# Design review: a minibinder for a Cellulomonas NO VEIN C-terminal domain-containing protein

Target sequence: MTTEIVGTQAIENAAVAFVIDRETQAGREPIDTRYVDSTPADVISSDRLIEVKGYSDTSRGNDLWLETPQAQAAVSRGNFHLYLVENVHQGDPALFRLLDLHGEQLRRLMTRAVERSYVTVPWPEAEYDALSAIDTADIPEHPVPEPR

Starting binder, 74 residues: SMSLLEQVKAAVKEIEEEGKKINSVEEYRDFMNAQIKETAKELGLADDSPEMIELIKLTAKIFEKKAAEIEAAQ

The target is a Protein NO VEIN C-terminal domain-containing protein from an unclassified Cellulomonas, possibly a single domain of it. The site comprises strand residues Ile31, Asp32, Ile44 and Leu49, the loop from Thr33 to Thr39, and loop residues Ser46, Asp47 and Arg77. The binder faces it mainly with helices 2 and 3.

All structures here are predicted, and the binding verdicts are computed from them rather than measured. Each variant is built on and compared with the reference, the best design so far. Edits always refer to the binder.

## Variant 1

The edits are Met32 to Leu, Lys57 to Tyr, Lys61 to Asp and Glu64 to Arg. Lys57 packs against target Ile44 and hydrogen-bonds to the target Ser46 backbone, and Lys61 rests on target Ile31. Met32 and Glu64 make only glancing contact.

The predicted outcome is a large loss. Tyr57 turns to target Ile31 and the Glu29 backbone, while Asp61 hardly reaches the target. Giving up the lysines' contacts may be the cost.

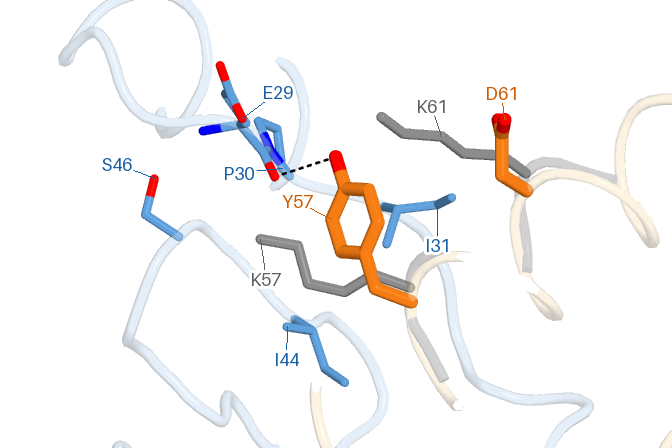
Lys57 to Tyr and Lys61 to Asp near target Glu29, Ile31, Ile44 and Ser46, with old side chains gray, new ones orange and target residues blue. Each close-up shows one of several predicted models, with close polar atoms joined by dashes; the description keeps to bonds found in a majority of the models.

## Variant 2

Ile53 goes to Val, Ala60 to Asn, Phe63 to Tyr and Glu64 to Ala. Phe63 packs against target Tyr35, and the others touch lightly, Ala60 lying by target Ile31 to Thr33 and Tyr35.

Swap these in and the binder is predicted to be much weaker. No reliable pose emerges. Asn60 may crowd a close approach, though any of the edits could contribute.

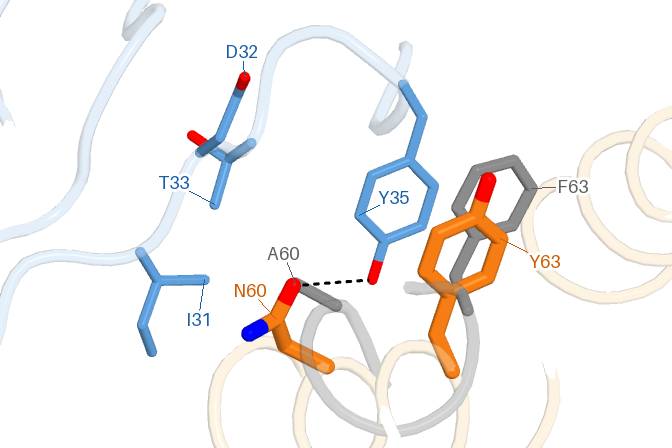
Ala60 to Asn and Phe63 to Tyr, with target Ile31, Asp32, Thr33 and Tyr35.

## Variant 3

Arg29 goes to Tyr and Asn33 to Asp. Arg29 lies against target Tyr35, and Asn33 hydrogen-bonds to the backbone of target Tyr35 and Asp37.

So edited, the binder is expected to bind far less strongly. Its placement becomes uncertain. Aspartate lacks the amide's hydrogen-bond donor and would bring negative charge beside target Asp37, a plausible penalty.

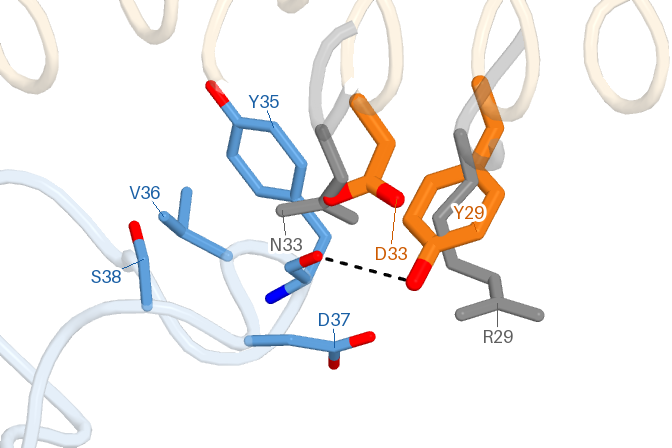
Asn33 to Asp and Arg29 to Tyr, with target Tyr35 to Ser38.

## Variant 4

The edits are Asn33 to Val, Ile56 to Asn, Lys57 to Trp and Glu64 to Arg. Asn33 and Lys57 bond to target backbone, Ile56 packs against target Val36 and Thr39, and Glu64 grazes target Ile31 and Asp32.

In silico, affinity declines sharply. Asn56 bonds to target Ser38, Trp57 spreads over target Glu29, Ile31 and Ile44, and Arg64 forms a salt bridge with target Asp32. These additions apparently cannot offset losing the original backbone bonds and Ile56's packing.

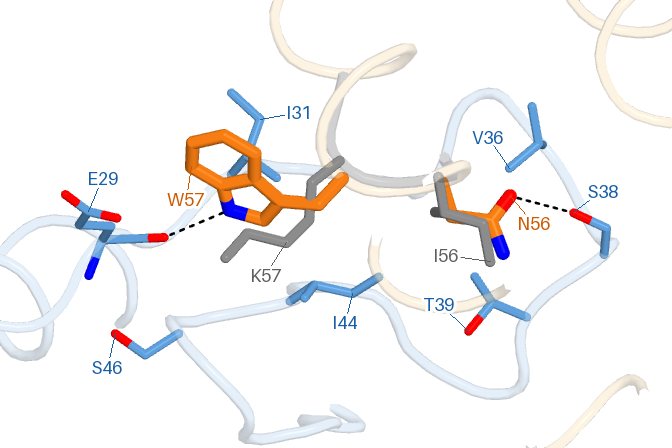
Ile56 to Asn and Lys57 to Trp, with target Glu29, Ile31, Val36, Ser38, Thr39 and Ile44.

## Variant 5

Arg29 goes to Ser, Asp48 to Asn, Lys57 to Asp and Lys61 to Arg. The old residues rest on target Tyr35, Arg77, Ile44 and Ile31, respectively.

The modelled binder holds the target much less firmly, with no dependable pose. Ser29 and Asp57 are probably too short to reproduce their predecessors' packing.

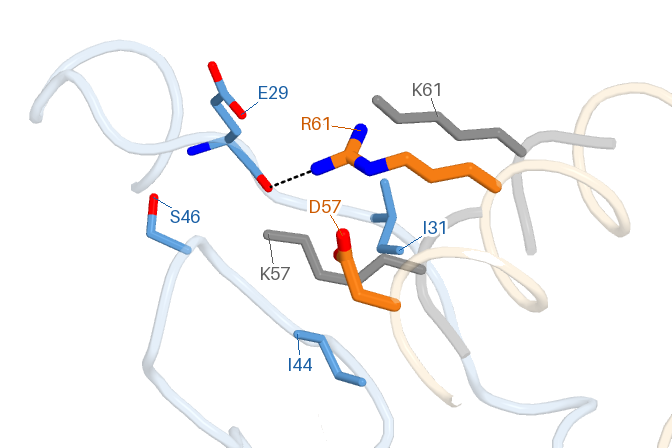
Lys57 to Asp and Lys61 to Arg, with target Glu29, Ile31, Ile44 and Ser46.

## Variant 6

Met32 goes to Asp, Asn33 to Met, Lys57 to Gln and Phe63 to Met. Met32 brushes target Tyr35, Phe63 packs against it, and Asn33 and Lys57 bond to target backbone.

Predicted binding trails the reference by far. The complex is too uncertain to read, but methionine can supply neither Asn33's amide nor Phe63's ring, which may matter.

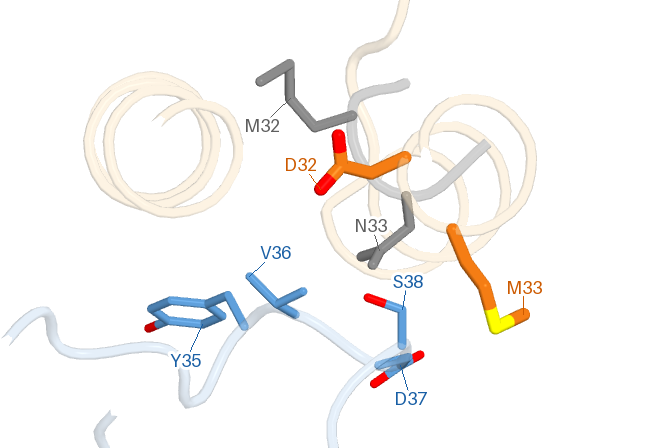
Asn33 to Met and Met32 to Asp, with target Tyr35 to Ser38.

## Variant 7

The edits are Ile36 to Leu, Asp47 to Pro, Ile56 to Ala and Phe63 to Lys. Ile56 and Phe63 pack against the target's Tyr35 loop, which Ile36 skims. Asp47 grazes target Arg77.

The computed result is a heavy loss, without a credible pose. Ala56 and Lys63 probably strip hydrophobic support from that loop.

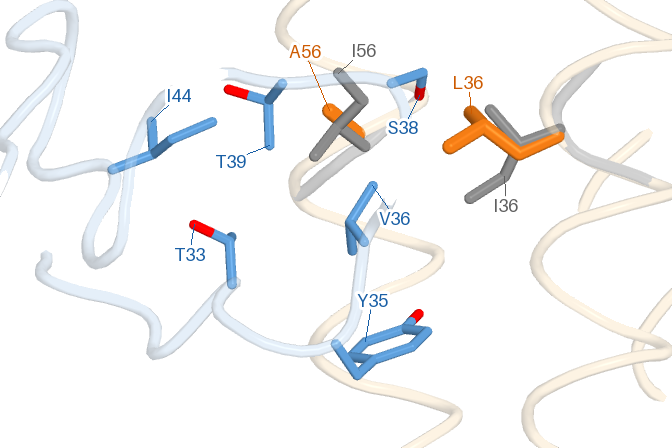
Ile56 to Ala and Ile36 to Leu, overlaid on the reference's pose, with target Tyr35, Val36, Ser38 and Thr39.

## Variant 8

Arg29 goes to Lys and Ile53 to Gln. Arg29 packs against target Tyr35, while Ile53 just reaches target Ile44 and Arg77.

The binder is predicted to end up binding much like the reference, which stays. Lys29 keeps the Tyr35 contact, suggesting that either long, basic side chain serves. Gln53 bonds to the target Ser46 backbone and Glu64 to the target Asp32 backbone, with no net benefit.

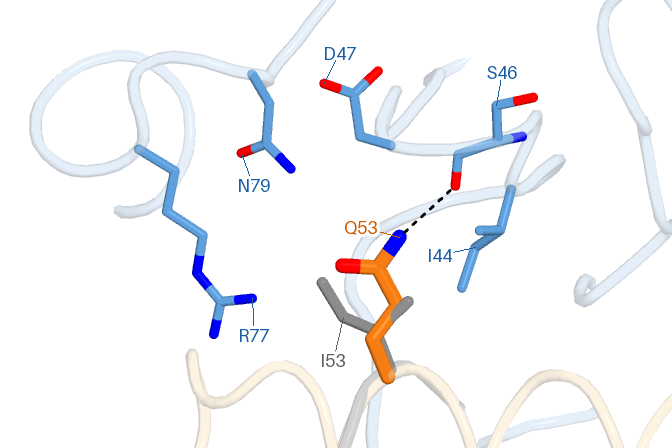
Ile53 to Gln, with target Ile44, Ser46, Asp47 and Arg77.

## Variant 9

Asn33 goes to Phe and Asp48 to Leu. Asn33 bonds to the target loop's backbone, and Asp48 sits against target Arg77.

This variant is expected to bind far less strongly, and it finds no convincing pose. Both edits put hydrophobic groups against polar partners, likely leaving those unsatisfied.

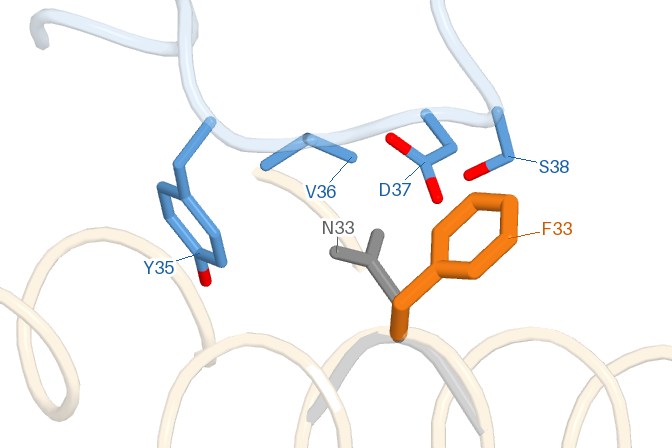
Asn33 to Phe, overlaid on the reference's pose, with target Tyr35 to Ser38.

## Variant 10

Asp48, against target Arg77, goes to Glu. Lys57, which spans target Ile44 and Ser46, goes to Ser.

Computed affinity falls steeply. Glu48 keeps the Arg77 contact, whereas Ser57 only brushes target Ile31. Losing the lysine's reach is therefore the likelier cause.

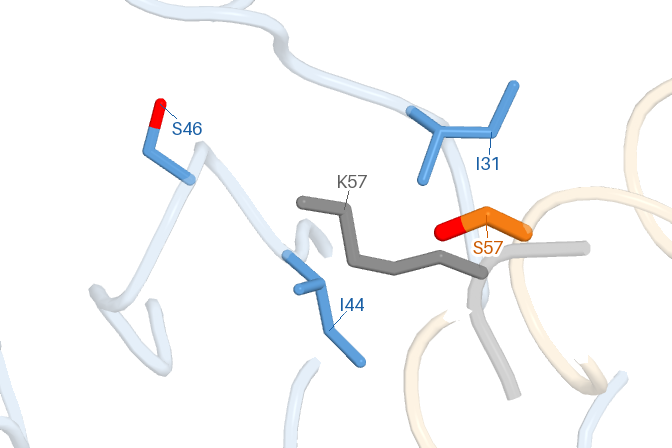
Lys57 to Ser, with target Ile31, Ile44 and Ser46.

## Variant 11

Glu14 goes to Gln and Ile53 to Leu. Glu14, on helix 1, has no lasting target contact, and Ile53 skims target Ile44 and Arg77.

The modelled binder holds the target more firmly and becomes the reference. Leu53 packs against target Ile44, and Lys57 adds target Ile31. Leucine branches farther from the backbone and may fit this hydrophobic patch better, although Gln14, still clear of the target, could contribute.

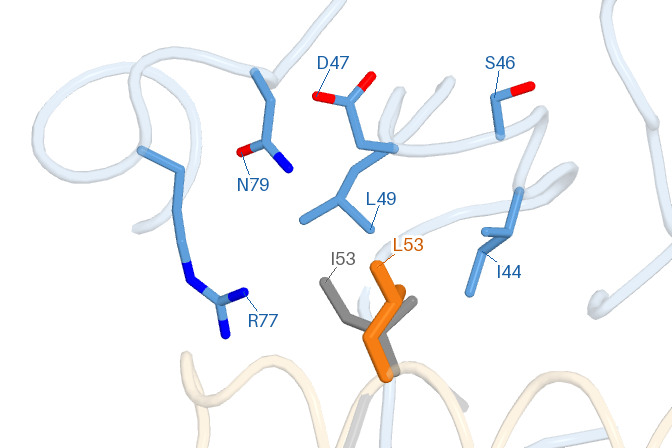
Ile53 to Leu, with target Ile44, Ser46, Leu49 and Arg77.

## Variant 12

Glu18 on helix 1 goes to Asp, and Gln35 on helix 2 to Gly. Neither old residue steadily touches the target.

Predicted binding surpasses the reference, and both edits carry forward. The new residues also stay off the target, so contacts do not explain the gain.

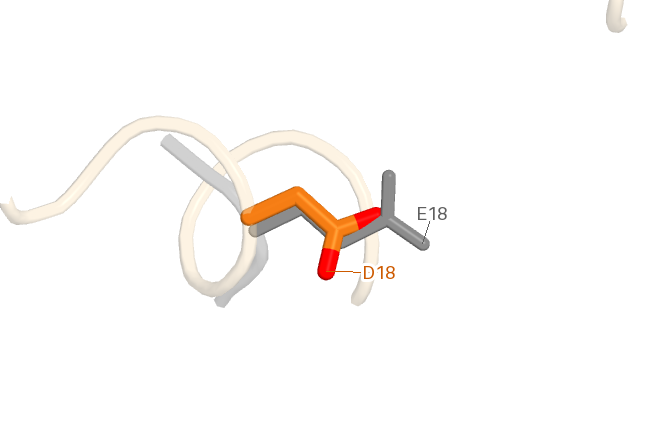
Glu18 to Asp, with no target residue near enough to draw.

## Variant 13

Asn33 goes to His and Asp47 to Glu. Asn33 now bonds to target Asp37 itself as well as the loop backbone, and Asp47 grazes target Arg77.

The predicted outcome is a large loss, with no settled pose. Histidine can hydrogen-bond, but its ring may not match the amide's geometry.

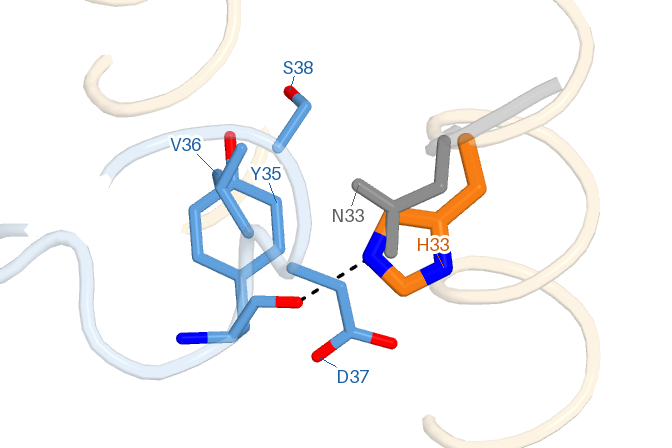
Asn33 to His, with target Tyr35 to Ser38.

## Variant 14

Asn33 goes to Glu and Glu64 to Gln. Asn33 bonds to target Tyr35 and Asp37, while Glu64 sits near the like-charged target Asp32.

Swap these in and the modelled binder is much weaker. Gln64 bonds to the target Asp32 backbone. Glu33 bonds to target Ser38 and the Asp37 backbone, but drops the Tyr35 bond and brings its charge close to Asp37, probably the greater effect.

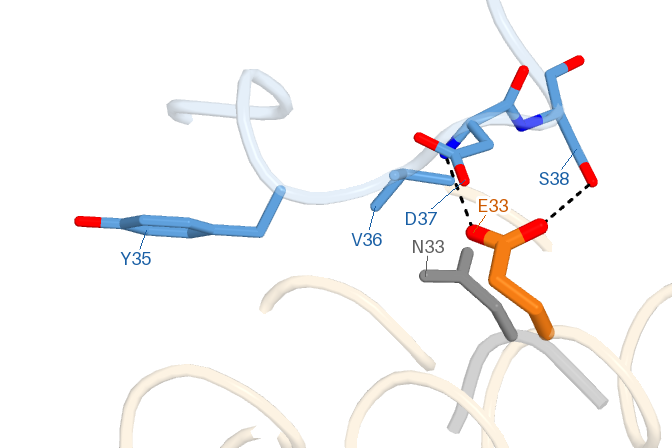
Asn33 to Glu, with target Tyr35 to Ser38.

## Variant 15

Met32 and Ala60 both go to Glu. Met32 brushes target Tyr35 and Val36, and Ala60 lies lightly against target Ile31 to Thr33 and Val36.

The binder is expected to bind far less strongly, and its pose is unresolved. Glu60 may be too bulky for that space, besides adding negative charge near target Asp32.

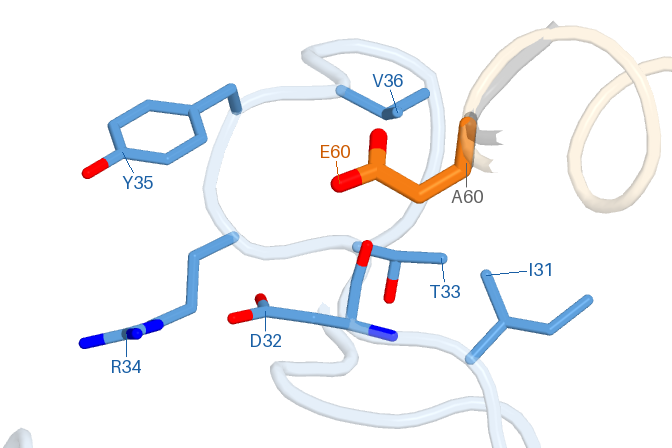
Ala60 to Glu, overlaid on the reference's pose, with target Ile31 to Val36.

## Variant 16

The edits are Lys21 to Asp, Glu26 to Asp, Met32 to Ile and Glu64 to Asn. Lys21 and Glu26 are off the interface, Met32 is at its fringe, and Glu64 is near target Asp32.

In silico, affinity improves, making this the reference. Asn64 trades charge repulsion for a bond to the target Asp32 backbone. The other new residues make no steady contact, and Ile56 loses target Val36. Asn64 is a plausible contributor, though it is not isolated, and the same bond did not rescue variant 14.

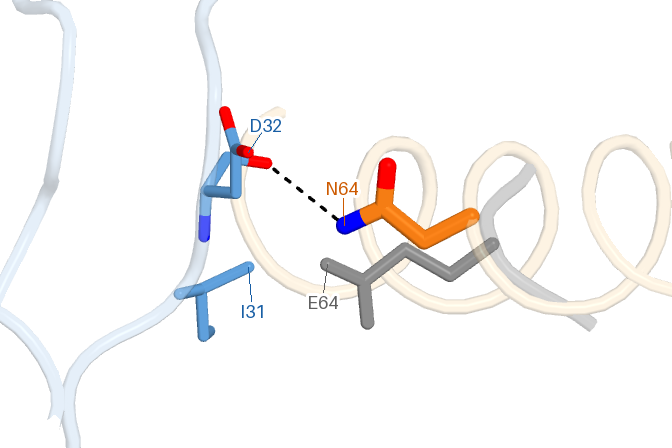
Glu64 to Asn, with target Ile31 and Asp32.

## Variant 17

Met52 goes to Ser and Ala60 to Gln. Met52 grazes target Ser38, and Ala60 remains close to target Ile31 to Thr33 and Val36.

The computed hold on the target is much less firm, with no trustworthy pose. Neutral Gln60 fares like Asn and Glu, suggesting that size is the problem.

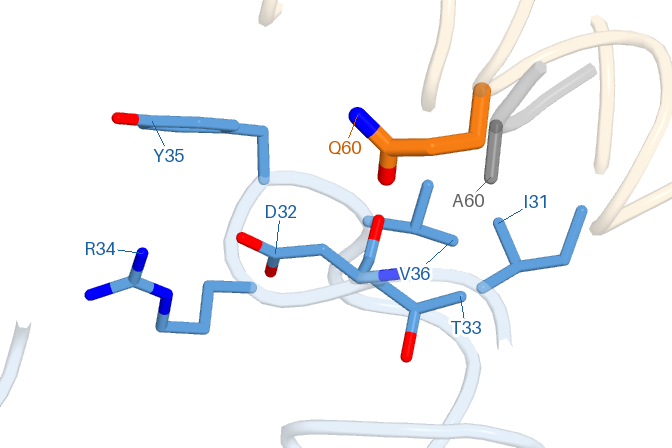
Ala60 to Gln, with target Ile31 to Val36.

## Variant 18

The edits are Ile36 to Trp, Leu53 to Ala, Ile56 to Met and Lys57 to Glu. Leu53 and Lys57 cover target Ile44, with Lys57 also reaching target Ile31 and Ser46. Ile56 packs against target Ser38 and Thr39, and Ile36 skims the same loop.

Predicted binding falls far behind the reference, and no clear pose forms. Ala53 and Glu57 probably uncover the hydrophobic patch, while Trp36 may crowd the loop.

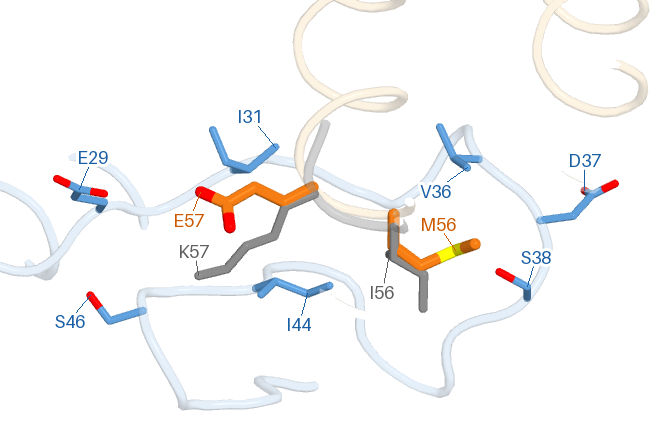
Lys57 to Glu and Ile56 to Met, with target Ile31, Val36, Ser38, Ile44 and Ser46.

## The resulting design

The best design is variant 16, which also carries the edits of variants 11 and 12. It is predicted to bind far better than the start, with a confidently modelled interface.

Final sequence: SMSLLEQVKAAVKQIEEDGKDINSVDEYRDFINAGIKETAKELGLADDSPEMLELIKLTAKIFNKKAAEIEAAQ

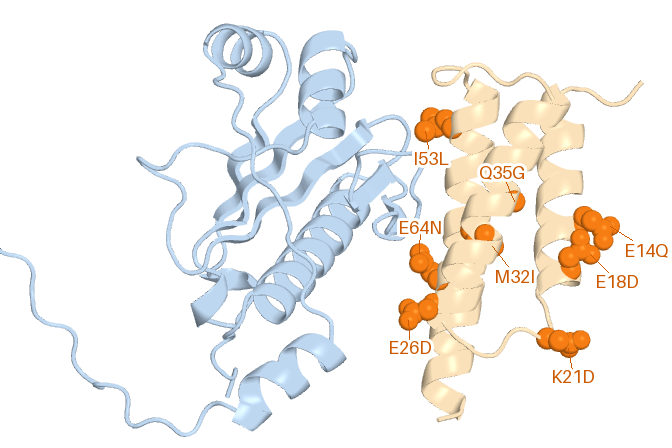
The final complex, with the target pale blue, the binder pale orange and side chains that differ from the start as orange spheres.

## What the target wants

Every variant combines edits, so these preferences are inferences. At the target's Tyr35 loop, the predictions favor a small amide, Asn33, bonding to the backbone. Around it they favor an aromatic Phe63 and a long, basic residue at 29 against target Tyr35, and a hydrophobic Ile56 against target Ser38 and Thr39. In the final model, Arg29 also forms a salt bridge with target Asp37.

Over target Ile31 and Ile44, the predictions favor the aliphatic surfaces of Leu53, Lys57 and Lys61, with Lys57 also bonding to the target Ser46 backbone. They favor a small Ala60 and, more tentatively, a neutral Asn64 by target Asp32.

They disfavor replacing Asn33 or Lys57, enlarging Ala60, and placing acids near target Asp32 or Asp37. New contacts elsewhere do not appear to repay the loss of those backbone bonds.